Client: The target is a putative polysaccharide biosynthesis protein from Alteromonadales: MNIEKNSEDLLHAQHQAAENEKQSRQQISSMQEDQQLSNAELDDLKIIYAGTKDYQALNEYRELRTKLLNRCDHKNFVCMISSITPGAGSTHISINLAASIALDLSKTALIIDCNTHNKTSPNYFKIKSEFGLTNFLGQDTDDIEDIIYQSGIPRVRFIPIGIKKESAAEYFSSEKMELFIQRLKERYPDRFIILDTPPIERHAESQILVSLCDFTLLVTRYAKASKDQIQAAIDLVGEEKLAGIIFNN

The starting minibinder is: MKDSEIAAILDKLEAILDRSGGNPSPEEKAEATRLIANFDGHIIVFDADDPDSFKLAVKYQTLLIRFHKLQ

Structure prediction before any mutation:
Amino acid sequence: MNIEKNSEDLLHAQHQAAENEKQSRQQISSMQEDQQLSNAELDDLKIIYAGTKDYQALNEYRELRTKLLNRCDHKNFVCMISSITPGAGSTHISINLAASIALDLSKTALIIDCNTHNKTSPNYFKIKSEFGLTNFLGQDTDDIEDIIYQSGIPRVRFIPIGIKKESAAEYFSSEKMELFIQRLKERYPDRFIILDTPPIERHAESQILVSLCDFTLLVTRYAKASKDQIQAAIDLVGEEKLAGIIFNN
Amino acid sequence: MKDSEIAAILDKLEAILDRSGGNPSPEEKAEATRLIANFDGHIIVFDADDPDSFKLAVKYQTLLIRFHKLQ
Repeated sequence: MNIEKNSEDLLHAQHQAAENEKQSRQQISSMQEDQQLSNAELDDLKIIYAGTKDYQALNEYRELRTKLLNRCDHKNFVCMISSITPGAGSTHISINLAASIALDLSKTALIIDCNTHNKTSPNYFKIKSEFGLTNFLGQDTDDIEDIIYQSGIPRVRFIPIGIKKESAAEYFSSEKMELFIQRLKERYPDRFIILDTPPIERHAESQILVSLCDFTLLVTRYAKASKDQIQAAIDLVGEEKLAGIIFNN
Repeated sequence: MKDSEIAAILDKLEAILDRSGGNPSPEEKAEATRLIANFDGHIIVFDADDPDSFKLAVKYQTLLIRFHKLQ
């Protein structure tokens, strides 16, 4: 009696795991880039790719990727990237980390733009739509696929911040946001999620997002942050969530 | 760039800044500039799970701020 139920439960779980794996492989095989960025465009943007000749950058982002994969036992993760001071280059770091993950043909990366104060739209991707994260959270759509865009980088997808930026702190603290991130991570075990966020010290939006992520990378530049600013950012993230500090030179 | 390489560069930079007493000669400024140029174009990652890496991050920032103030 109990043995038969346990066997049926195990068989169902095995079937579901096999179906999830099959669906994940089918998703990767169906990904396409209608407007792929050329190698020249990637070089001009300083974004790495398999044939990039900037071997230093390629190796450094591969090393960062390996460190993060080891931290999470090679399971997919949600990584928050936030800067200590404005202009530290956290968006560029987010894109290159995503590109480095996607160099593995069995992996995908999803960049989520959580920056409500960015006056320079992320022009790295040839995306003309402003419909994004805050539109989904603000109930302009129930379909997550409406806000996921091709980035022009193979196996890298992008969610823009959207047009309802004024409510971002309320949206980011909502149960809907928490469930959204969780479902994105769980849907595809090959999907790695990167939240690109505004500076941690001055923006409540970023501070709220820390708890939704597996870990945070703090980004700063040479001589732009004081020791006190670095320590304050570390304290806002907390020792359990902090994976590292990146000096972008 | 490995933490040991970073530490070696920072030790040399610290020695210049300490012995100059906050008033480096033009030659000392040029040497410090060459040392700092070793970091150009790198992303330098400090591991939060390693206390020695964190101490190195603090030293890195402190010395670069000291040098920047002399410019």

Every structure and binding outcome here is computed, not measured.

The first variant has Asp49→Pro and Ala57→Lys. Binder loop residue Asp49 forms a salt bridge with target Arg71, while Ala57, in helix 3, has no steady contact. Should I expect these substitutions to leave binding intact, or change it?

Consultant: Change it, for the worse, the predictions say. Pro49 only grazes the target, and Lys57 lies against target Ile245 and Phe247. Losing the salt bridge or placing a charge on that nonpolar patch could be responsible.

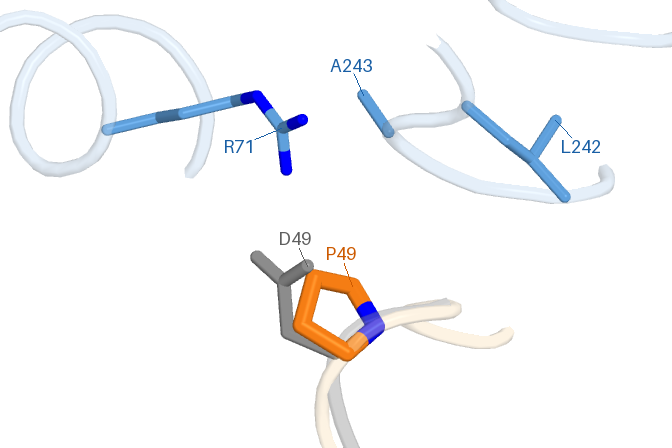
Asp49→Pro near target Arg71, Leu242 and Ala243, with the old side chain gray, the new one orange and target residues blue. Only one of the repeated predictions is pictured each time, with dashes for its possible hydrogen bonds; the discussion ignores those that don't recur across predictions.

Client: In the binder's strand, Gly41 makes backbone hydrogen bonds to target Gln56 and Asn249; in helix 3, Leu64 touches target Tyr222. Would Gly41→Asn with Leu64→Ile be affinity-maturing?

Consultant: No, predicted affinity stays flat, so the start remains the incumbent. Asn41 keeps both bonds, and Ile64 adds target Ala223 to Tyr222, apparently doing much the same job.

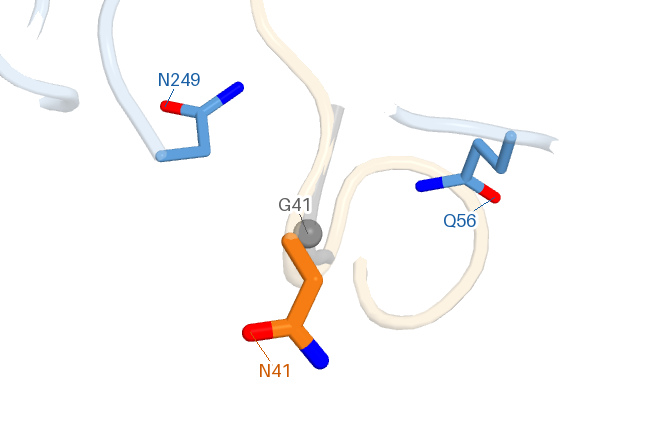
Gly41→Asn beside target Gln56 and Asn249.

Client: Binder strand residue Ile44 pairs backbones with target Phe247. In helix 3, Tyr60 touches that residue and hydrogen-bonds to target Asn249. Is binding preserved, improved, or reduced following Ile44→Val, Ala57→Asp and Tyr60→Phe?

Consultant: Greatly reduced, by prediction. Val44 keeps the pairing. Phe60 touches target Tyr222 and Phe247 but lacks the bonding hydroxyl, and Asp57 brings a charge near target Ile245 and Phe247. Either could be costly.

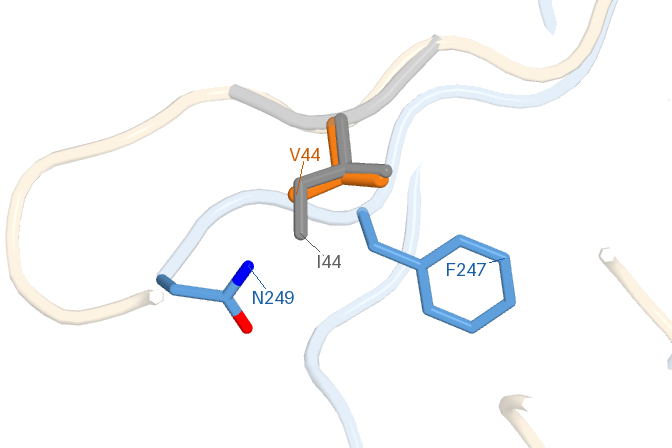
Ile44→Val beside target Phe247 and Asn249.

Client: The binder's strand rests Val45 against target Leu64 and Ile246. Should I expect Val45→Thr to leave binding intact?

Consultant: Intact, as modelled, and the incumbent stays. Thr45 retains only the Ile246 contact; its valine-like shape probably suffices.

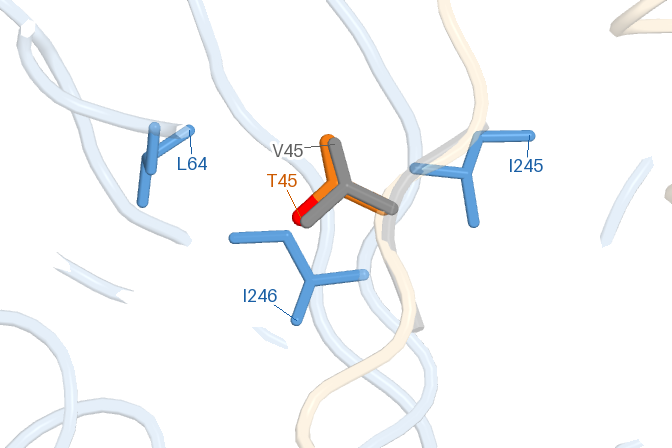
Val45→Thr with target Leu64, Ile245 and Ile246.

Client: Further along that strand, Phe46 pairs backbones with target Ile245 and leans on target Phe247, binder Ile44's partner. Would Ile44→Tyr with Phe46→Asp mature affinity?

Consultant: No, predicted affinity erodes sharply. No reliable bound arrangement emerges, so new contacts are unknown. A bulky ring at 44 or a charge at 46 may disrupt the pairing.

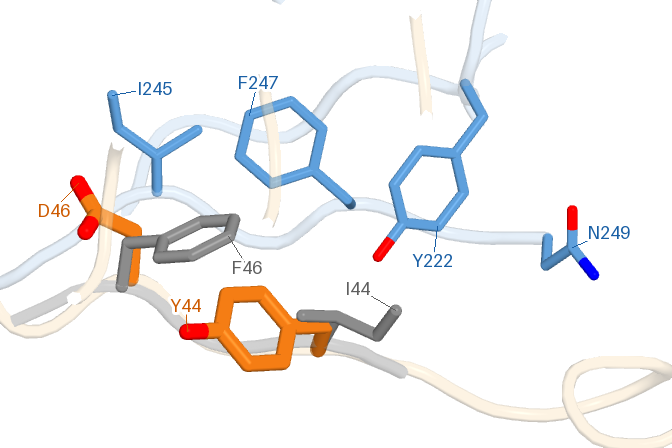
Ile44→Tyr and Phe46→Asp with target Tyr222, Ile245, Phe247 and Asn249.

Client: Take Gly41→Asn, Phe46→Val and Leu64→Ser, where the old residues' partners include target Gln56, Phe247 and Tyr222, respectively. Is binding preserved, improved, or reduced?

Consultant: Reduced, in the predictions. Asn41 loses the Gln56 bond, Val46 touches target Ile245 and Phe247, and Ser64 meets target Tyr222 and Ala223. Binder Val45 also loses target Ile246. Valine may replace the ring at 46 poorly, though this variant cannot isolate that.

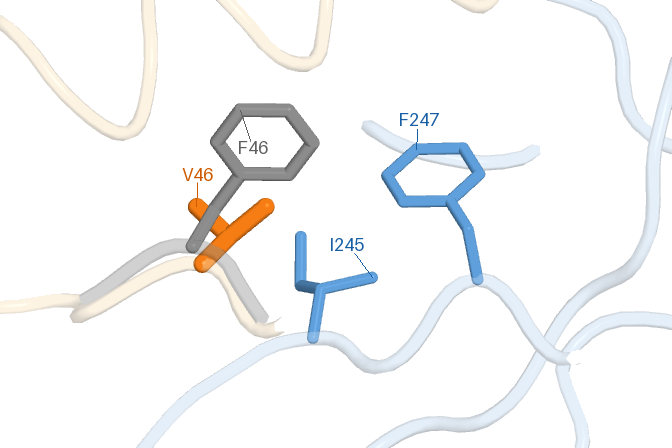
Phe46→Val beside target Ile245 and Phe247.

Client: Phe39, in binder helix 2, only brushes target Asn249. Should I expect Phe39→Leu to leave binding intact, or change it?

Consultant: Change it, much for the worse, as computed. Leu39 has no steady contact, binder Gly41 loses both bonds to the target, and binder His42 shifts from target Gln56 toward Asp54. The ring probably supports the start of the binder's strand.

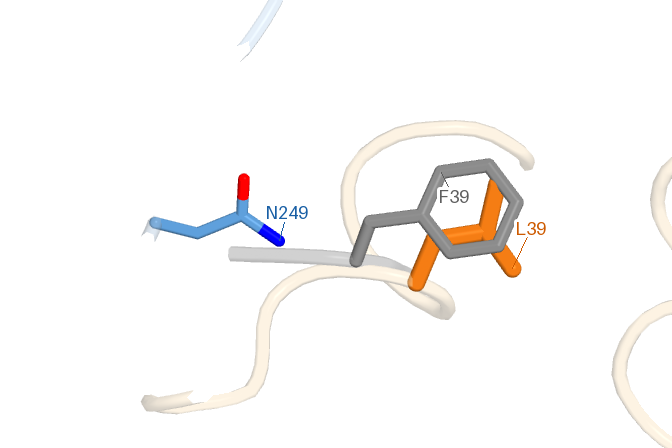
Phe39→Leu near target Asn249.

Client: Binder strand residue Ile43 sits against target Glu60, Tyr61 and Ile246, its backbone bonding to Glu60. Would Ile43→Leu, with Leu64→Ser at the target Tyr222 contact, be affinity-maturing?

Consultant: Yes, it matures predicted affinity, and this variant becomes the incumbent. Leu43 keeps those contacts and adds target Ile93 and Asn248, while Ser64 touches target Tyr222 and Ala223. Leucine's branching may fit the pocket better, but either substitution could contribute.

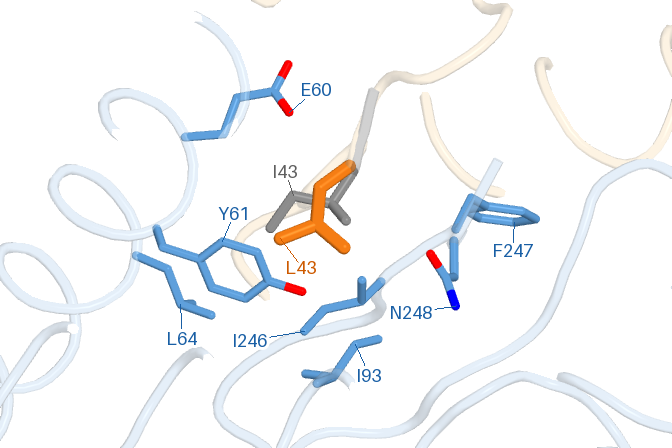
Ile43→Leu among target Glu60, Tyr61, Ile93, Ile246 and Asn248.

Client: Binder Leu43 now occupies that pocket, Phe46 still meets target Phe247, and Phe67 in helix 3 skims target Tyr222. Is binding preserved, improved, or reduced following Leu43→Met, Phe46→Arg and Phe67→Tyr?

Consultant: Predicted binding is greatly reduced. Met43 trades target Asn248 for target Leu64, Tyr67 stays peripheral, and binder Gly41 unpairs from target Asn249. Arg46 keeps its predecessor's contacts, but its charge probably suits that nonpolar surface badly.

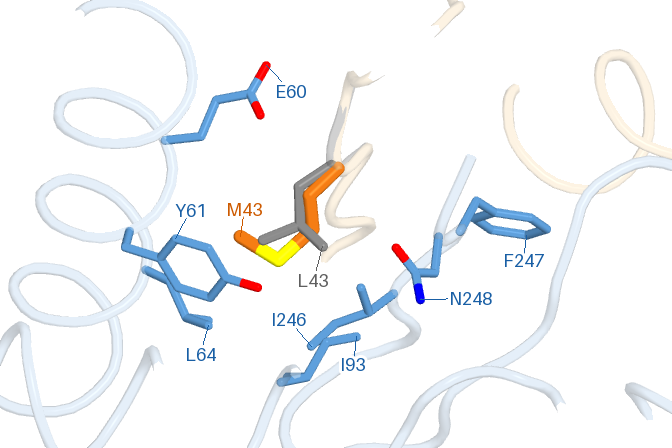
Leu43→Met among target Tyr61, Leu64, Ile93, Ile246 and Asn248.

Client: Ile36, in binder helix 2, touches target Tyr222. Strand residue His42 hydrogen-bonds to target Gln56 and Glu60 and pairs with target Asn249. Should I expect Ile36→Leu with His42→Lys to change binding?

Consultant: Expect it to stay intact; neither is carried forward. Leu36 still meets Tyr222. Lys42 loses the Gln56 and Glu60 bonds but still touches Gln56 and pairs with Asn249, which may be enough.

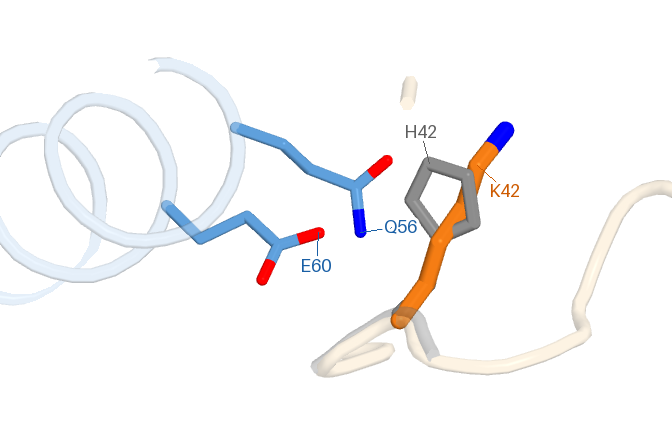
His42→Lys beside target Gln56 and Glu60.

Client: Would Phe67→Tyr alone, at that glancing contact with target Tyr222, mature affinity?

Consultant: No, computed affinity stays flat, and the incumbent holds. Tyr67 remains marginal, which suggests that the earlier loss comes from binder Met43, Arg46 or both.

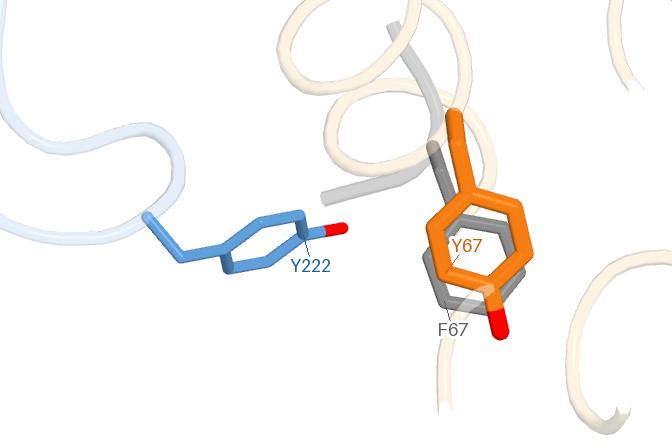
Phe67→Tyr near target Tyr222.

Client: Binder Ile44 holds target Phe247 only through the backbone. Is binding preserved, improved, or reduced following Ile44→Leu?

Consultant: Improved, by prediction, so Leu44 joins the incumbent. It makes the same backbone bond, and the contacts do not explain the gain.

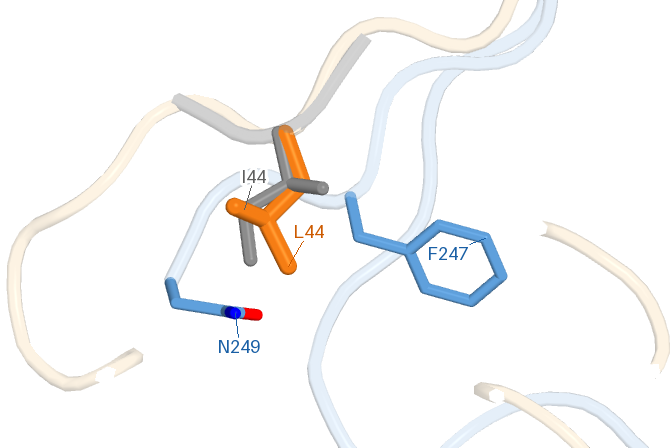
Ile44→Leu beside target Phe247 and Asn249.

Client: Next are His42→Arg, Phe54→Met and Gln61→Gly. His42 bonds to target Gln56 and Glu60. In helix 3, Phe54 touches target Ile234 and Ile245, while Gln61 meets target Lys227, Ile230 and Phe247 and bonds to the backbone of target Ala225. Should I expect binding to stay intact, or change?

Consultant: Expect a change for the better; all three enter the incumbent. Arg42 keeps the Gln56 bond and forms a salt bridge with Glu60. Met54 retains both isoleucine contacts, and Gly61 hardly reaches the target. Binder Phe39, Leu44 and Val58 gain contacts with target Asn249, Phe247 and Lys227, respectively. The charge pair or closer seating may help, but the credit cannot be divided.

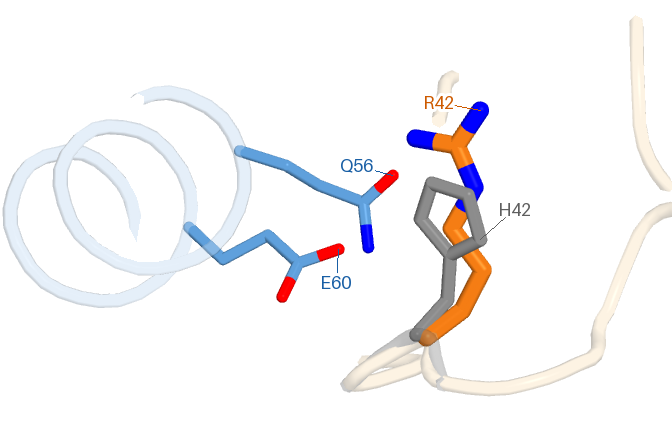
His42→Arg beside target Gln56 and Glu60.

Client: Binder Leu43 fills its pocket, Leu44 lies on target Phe247, and Ser64 now bonds to the backbone of target Ala223. Would Leu43→Phe, Leu44→Met and Ser64→Leu mature affinity?

Consultant: No, modelled affinity erodes severely. Met44 keeps its contacts, but Phe43 loses target Asn248 and the backbone bond to target Glu60, and binder Leu64 loses Ala223. Binder Phe39 and Gly41 also release target Asn249, so the larger ring may be displacing the strand.

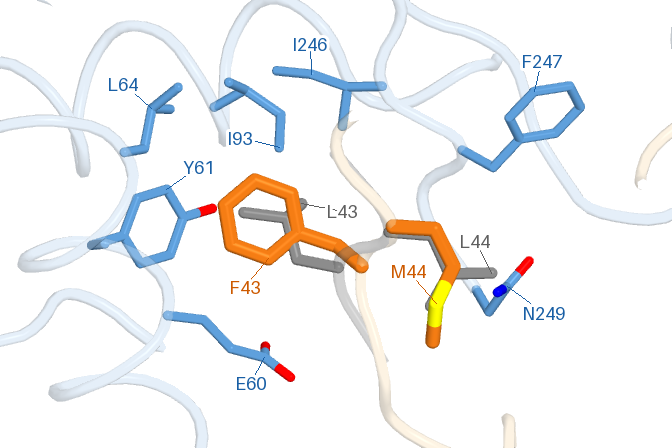
Leu43→Phe and Leu44→Met among target Glu60, Tyr61, Ile93, Ile246 and Phe247.

Client: Binder Arg42 bridges to target Glu60, Leu44 contacts target Phe247, and Ala57 just reaches target Ile230, Ile245 and Phe247. Is binding preserved, improved, or reduced following Arg42→Ile, Leu44→Ala and Ala57→Leu?

Consultant: Greatly reduced, as computed. Both strand positions stay paired, but Ile42 loses the salt bridge and the bond to target Gln56, and Ala44 loses its side-chain contact. Leu57 presses against Ile245 and Phe247, perhaps crowding them. All three could matter.

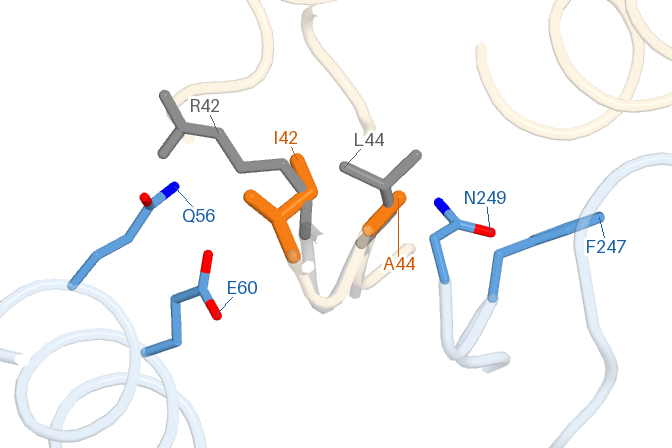
Arg42→Ile and Leu44→Ala with target Gln56, Glu60, Phe247 and Asn249.

Client: With binder Phe46 against target Phe247 and Ser64 bonded to target Ala223, should I expect Phe46→Lys and Ser64→Phe to leave binding intact, or change it?

Consultant: Change it, much for the worse, the predictions say. Lys46 keeps the pairing and the Phe247 contact, but binder Leu44's side chain slips off that residue. Phe64 touches only target Tyr222. A charge on a nonpolar surface and the missing serine bond are both plausible causes.

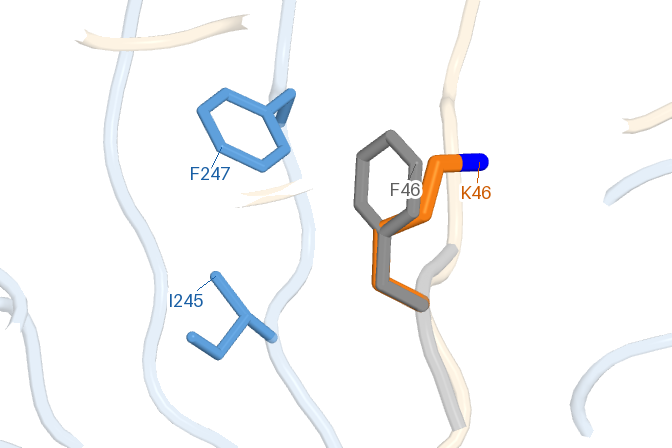
Phe46→Lys beside target Ile245 and Phe247.

Client: Which design ranks highest overall?

Consultant: The incumbent, carrying His42→Arg, Ile43→Leu, Ile44→Leu, Phe54→Met, Gln61→Gly and Leu64→Ser. It has a confidently modelled interface and is predicted to bind far better than the start.

Its sequence is: MKDSEIAAILDKLEAILDRSGGNPSPEEKAEATRLIANFDGRLLVFDADDPDSMKLAVKYGTLSIRFHKLQ

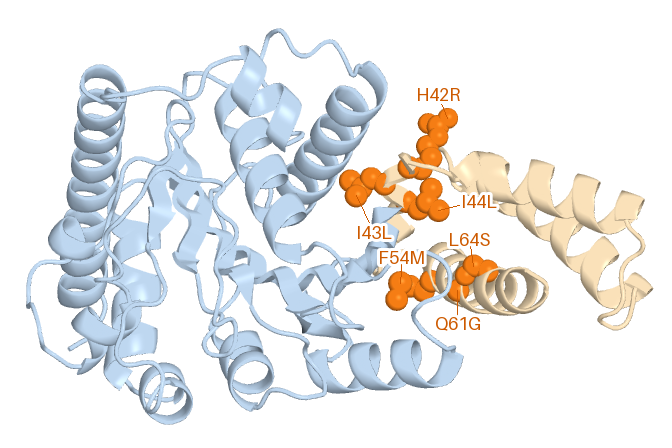
The final complex, with the target pale blue, the binder pale orange and side chains that differ from the start as orange spheres.

Client: What does this target want from a binder?

Consultant: The predictions favor a binder strand, residues 41 to 46, paired with target Ile245, Phe247 and Asn249. Along it they favor arginine at 42 facing target Glu60, leucine at 43 in the pocket by target Tyr61, Ile93 and Ile246, and leucine at 44 and phenylalanine at 46 against target Phe247. Only Leu44's benefit is shown in isolation.

Around the strand, they favor keeping binder Phe39, where even leucine is very costly, along with Asp49 for target Arg71, Tyr60 for target Asn249 and a small hydrogen-bonding serine at 64 for target Ala223. Threonine at binder position 45 and tyrosine at 67 appear tolerated.

Judging from combined substitutions, the predictions disfavor a charged or smaller residue at binder position 46, charge or bulk at 57, methionine or phenylalanine at 43, and tyrosine or a shortened side chain at 44.